User: What is the target, and where does the binder sit on it?

Reply: It is the ribonuclease VapC from Verrucomicrobiota, possibly a single domain of it. The site is mostly helical, with flanking loops, and mixes hydrophobic and charged side chains.

User: Here is the target: MILDTCALLWLPSGDPRLTPQARERLAAERTVSFCAISAFEIALKVRDRKLELPLPPARWVRAMVDHYGLTEIPLDAELCAAAAALPPYHRDPADRFIIAAAQRLRLPVVTVDQRFAAYGVELVH

And the starting nanobody: EVQLVESGGGLVQPGGSLRLSCAASGFTSRINSMAWFRQAPGKEREFVAESYRRGYIEYGASVVGRFTMSRDDSKNTVYLQMNSLRAEDTAVYYCAAVTFTVSGRIEEYWGQGTLVTVSS

Reply: Numbering runs sequentially along each chain, without an antibody scheme. All structures and outcomes here are computed, not measured.

User: Tell me plainly whether Y52A helps or harms binding.

Reply: It is predicted to harm it badly. The binder's Tyr52, in CDR2, rests against the target's Arg62 and Asp66. With alanine, no reliable pose emerges, suggesting the broad ring is an important support. The starting sequence remains the working design.

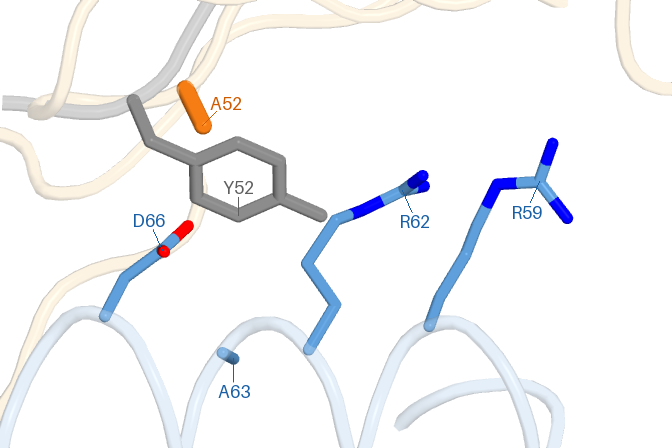
Y52A beside the target's Arg59, Arg62 and Asp66, with the old side chain gray, the new one orange and target residues blue. Dashes in these pictures mark polar contacts in a single prediction; the description keeps to bonds found in a majority of the models.

User: Should I expect F100G to boost binding?

Reply: No, expect a steep decline. The binder's Phe100, in CDR3, covers the target's Ala63, Met64, His67 and Tyr68. Glycine leaves the placement uncertain, probably because this design depends on that cover. The edit is dropped.

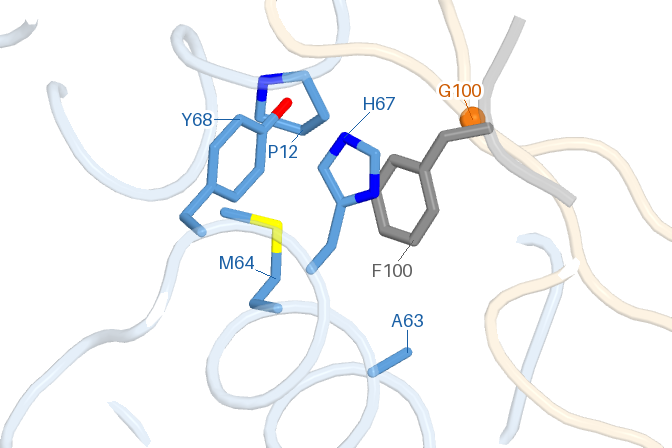
F100G with the target's Ala63, Met64, His67 and Tyr68.

User: How does I106F affect the favourability of binding?

Reply: It goes down in the prediction. The binder's Ile106, in CDR3, touches the target's Pro54, Leu55 and Trp60. Phenylalanine instead meets Ala63, Met64 and His67, and the binder's Phe100 loses Ala63. The rings may compete for one patch, so isoleucine stays.

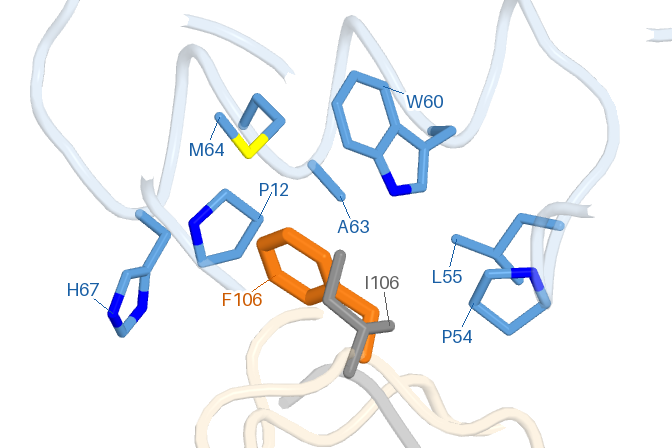
I106F among the target's Pro54, Leu55, Trp60, Ala63, Met64 and His67.

User: Does R53N help or harm?

Reply: It is predicted to help. The binder's Arg53, in CDR2, only grazes the target's Asp66, whereas Asn53 forms a backbone hydrogen bond to it. Perhaps the shorter side chain lets the loop settle. This mutant becomes the working design.

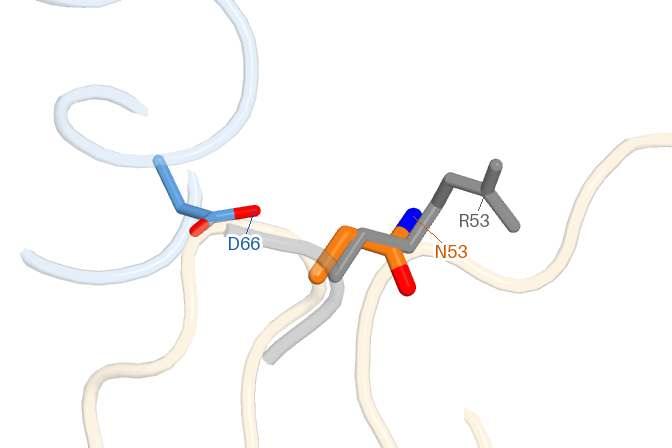
R53N beside the target's Asp66.

User: Should I expect a boost from E108V?

Reply: Yes, a boost is likely. The binder's Glu108, in CDR3, touches the target's Leu55 and forms a salt bridge with Arg59. Valine gives up the bridge but contacts both Pro54 and Leu55.

In the binder's framework, Phe37 gains the target's Leu55 and Pro56, and Phe47 gains Arg59, while the binder's Arg54 loses its contacts with Asp66. Better hydrophobic packing seems to outweigh the polar losses. E108V joins R53N in the working design.

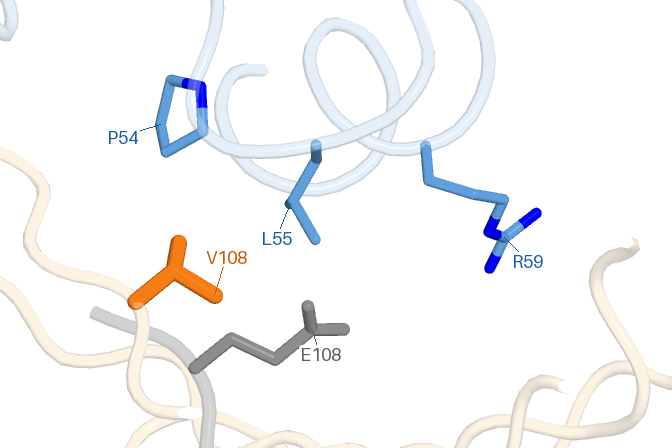
E108V with the target's Pro54, Leu55 and Arg59.

User: What does Y56M do to the favourability of binding?

Reply: It is essentially unaffected in the prediction. The binder's Tyr56, in CDR2, leans on the target's Arg62, while methionine finds no lasting partner. Other changes may cancel out: the binder's Glu50 gains a salt bridge to Arg62, for instance, while its Tyr52 loses Arg59 and Asp66. The working design keeps tyrosine.

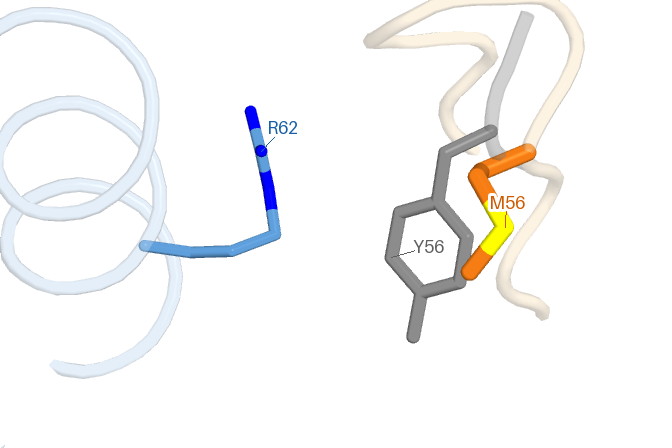
Y56M beside the target's Arg62.

User: Plainly, does E50P help or harm?

Reply: It is predicted to do severe harm. The binder's Glu50, in CDR2, forms a salt bridge with the target's Arg59, and the mutant has no dependable pose. Proline removes the charge and may also distort the backbone. Glutamate stays.

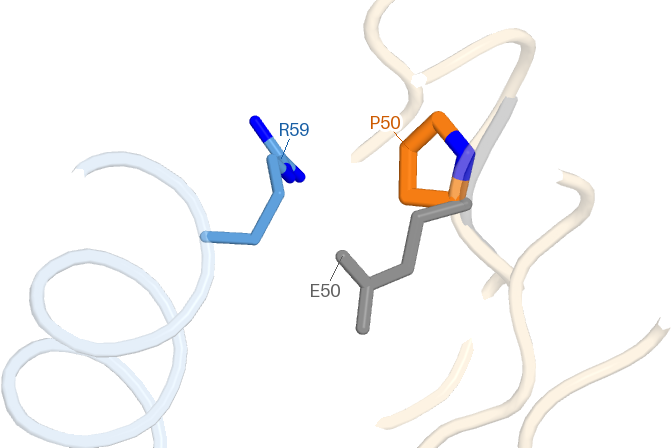
E50P laid onto the earlier design's pose, near the target's Arg59.

User: Is F100L likely to boost binding?

Reply: No, expect a large decline. The binder's Phe100 now touches the target's Ala63, His67 and Tyr68, and leucine keeps only His67. Hydrogen bonds also shift: the binder's Asn32 switches from His67 to Asp66, and its Arg105 replaces Ile106 as backbone partner to the target's Pro12. Leucine may take up room without matching the ring's coverage. It is not kept.

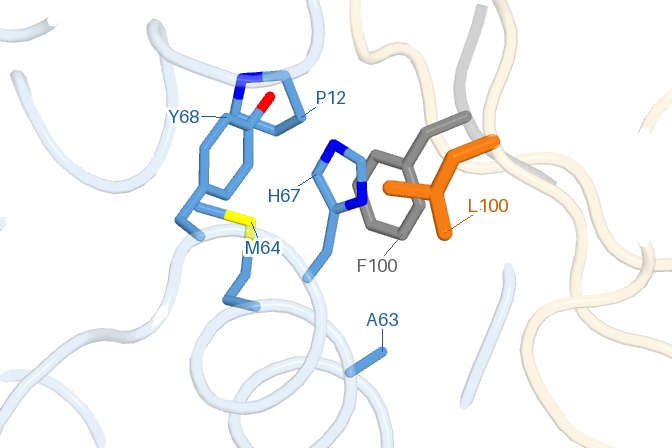
F100L with the target's Pro12, Ala63, His67 and Tyr68.

User: How does F100G affect favourability on the current working design?

Reply: Predicted favourability goes up. Glycine gives up the ring's contacts and merely brushes the target's His67, but the binder's Ile106 gains Trp60, Met64 and His67. Removing the side chain apparently makes room for isoleucine, which leucine may only partly do.

The same edit fared far worse before R53N and E108V, so its effect depends on one or both of them. F100G is carried forward.

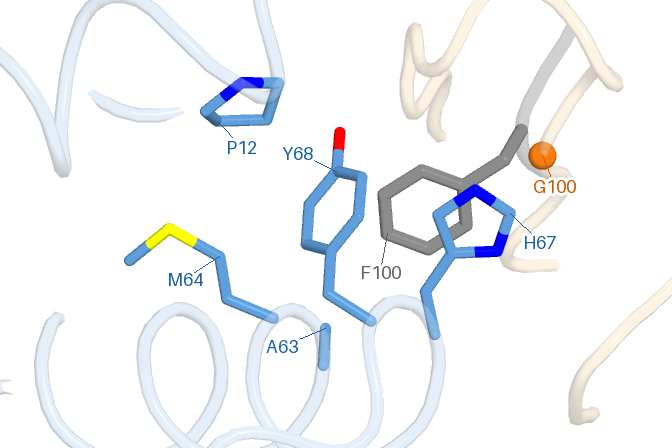
F100G near the target's Met64, His67 and Tyr68.

User: Does E58Y help or harm?

Reply: It harms predicted binding greatly. The binder's Glu58, in CDR2, forms salt bridges with the target's Arg59 and Arg62. With tyrosine, no convincing pose appears, plausibly because a neutral ring cannot balance those positive charges. Glutamate is retained.

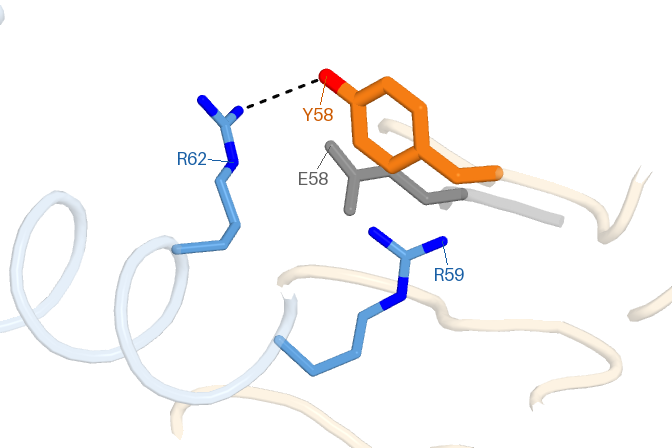
E58Y with the target's Arg59 and Arg62.

User: Should I expect T101L to boost binding?

Reply: No, expect a sharp decline. The binder's Thr101, in CDR3, has no persistent target contact, yet the leucine mutant cannot be placed reliably. The contacts don't explain this, though threonine might help shape the loop. The edit is dropped.

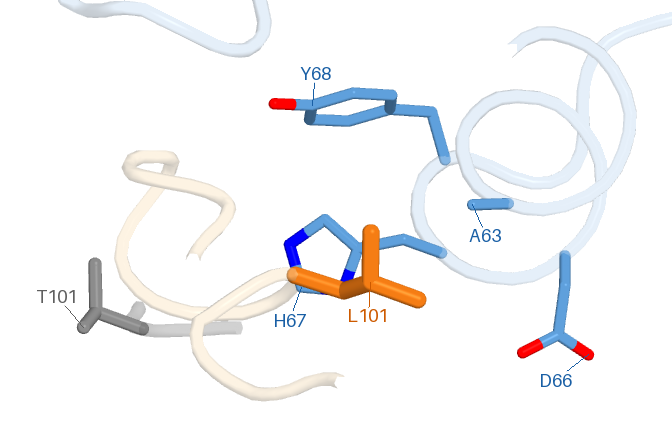
T101L laid onto the earlier design's pose, near the target's Asp66, His67 and Tyr68.

User: How is favourability affected by N32S?

Reply: It falls a long way in the prediction. The binder's Asn32, in CDR1, hydrogen bonds to the target's His67. Serine does too, so the contacts leave the loss unexplained. Asparagine stays.

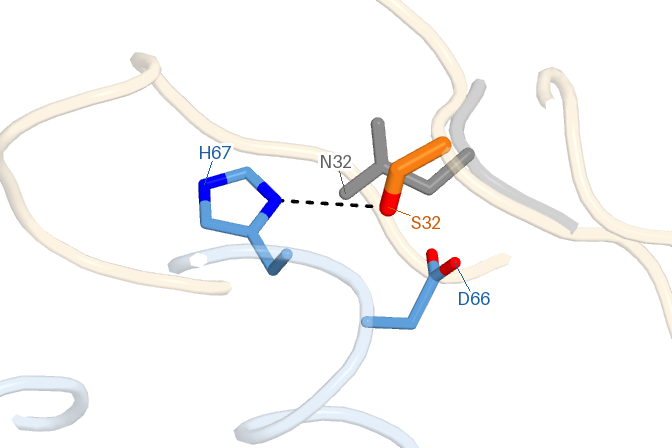
N32S beside the target's Asp66 and His67.

User: Tell me whether E50W helps or harms.

Reply: It is predicted to harm binding heavily. Tryptophan trades the binder's salt bridge with Arg59 for packing against the target's Leu55, Arg59 and Ala63. The binder's Asn53 and Thr101 also gain backbone hydrogen bonds to Asp66 and His67, respectively. As with proline, the charge is gone, which suggests it matters more than added contact. The working design is unchanged.

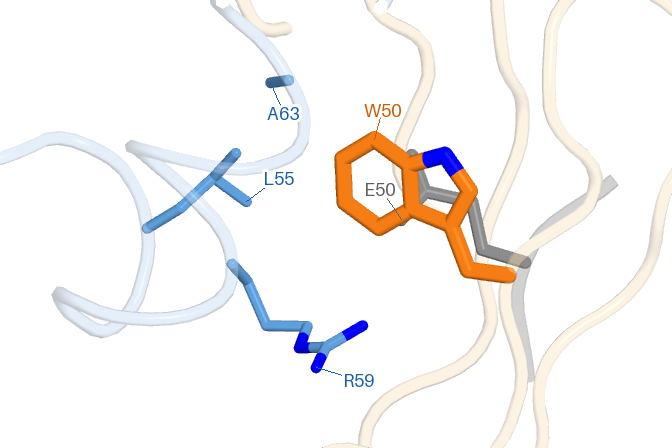
E50W with the target's Leu55, Arg59 and Ala63.

User: Can I expect a boost from N32T?

Reply: No, expect a decline. Threonine loses the bond from the binder's Asn32 to the target's His67 and gains no stable contact. Since serine keeps that bond and fares worse still, asparagine's length or shape may be what counts. It stays.

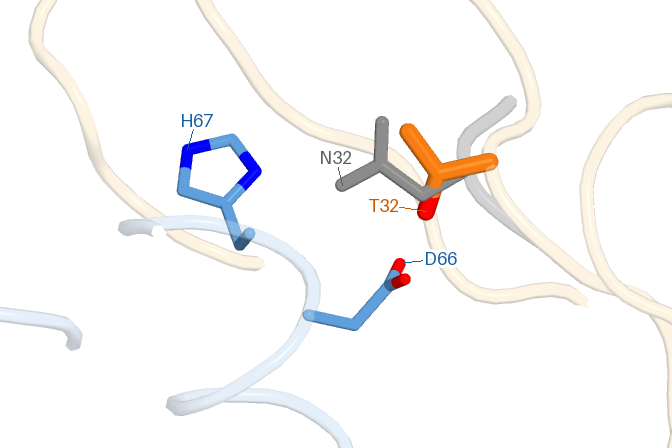
N32T beside the target's Asp66 and His67.

User: What happens to favourability with G104L?

Reply: It is predicted to go down. The binder's Gly104, in CDR3, makes a backbone hydrogen bond to the target's Tyr68. Leucine preserves it and adds contact with the target's Arg23, so no lost contact explains the result. The loop may need glycine's flexibility, and the edit is not kept.

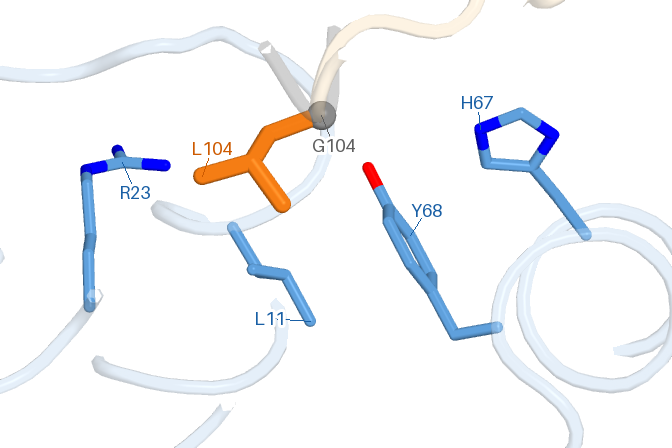
G104L with the target's Arg23 and Tyr68.

User: Which design comes out best?

Reply: The one carrying R53N, E108V and F100G. Its predicted binding is far better than the start's, and its interface is modelled with confidence.

Its sequence is: EVQLVESGGGLVQPGGSLRLSCAASGFTSRINSMAWFRQAPGKEREFVAESYNRGYIEYGASVVGRFTMSRDDSKNTVYLQMNSLRAEDTAVYYCAAVTGTVSGRIEVYWGQGTLVTVSS

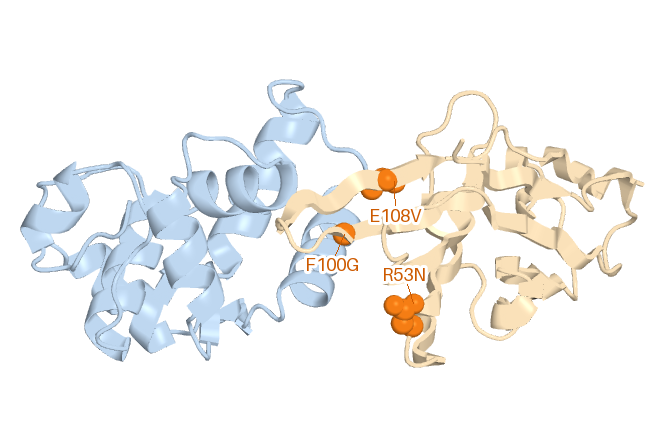
The final complex, with the target pale blue, the binder pale orange and side chains that differ from the start as orange spheres.

User: So what does this target want from a binder?

Reply: The predictions favor acidic side chains at binder positions 50 and 58, facing the target's Arg59 and Arg62, with the binder's Tyr52 lying against Arg62 and Asp66. They prefer asparagine at binder position 32, by the target's His67, and at 53.

They also favor compact hydrophobic side chains in CDR3. The binder's Ile106 meets the target's Pro12, Trp60, Met64, His67 and Tyr68. Its Val108 meets the target's Pro54 and Leu55, with framework Phe37 and Trp110 also covering Leu55. Glycine at binder position 100 is favored only with the other two edits in place.

They disfavor removing the binder's charges at 50 and 58 or its ring at 52, putting leucine at 100, and adding bulk at 101, 104 or 106, even where that bulk makes new contacts.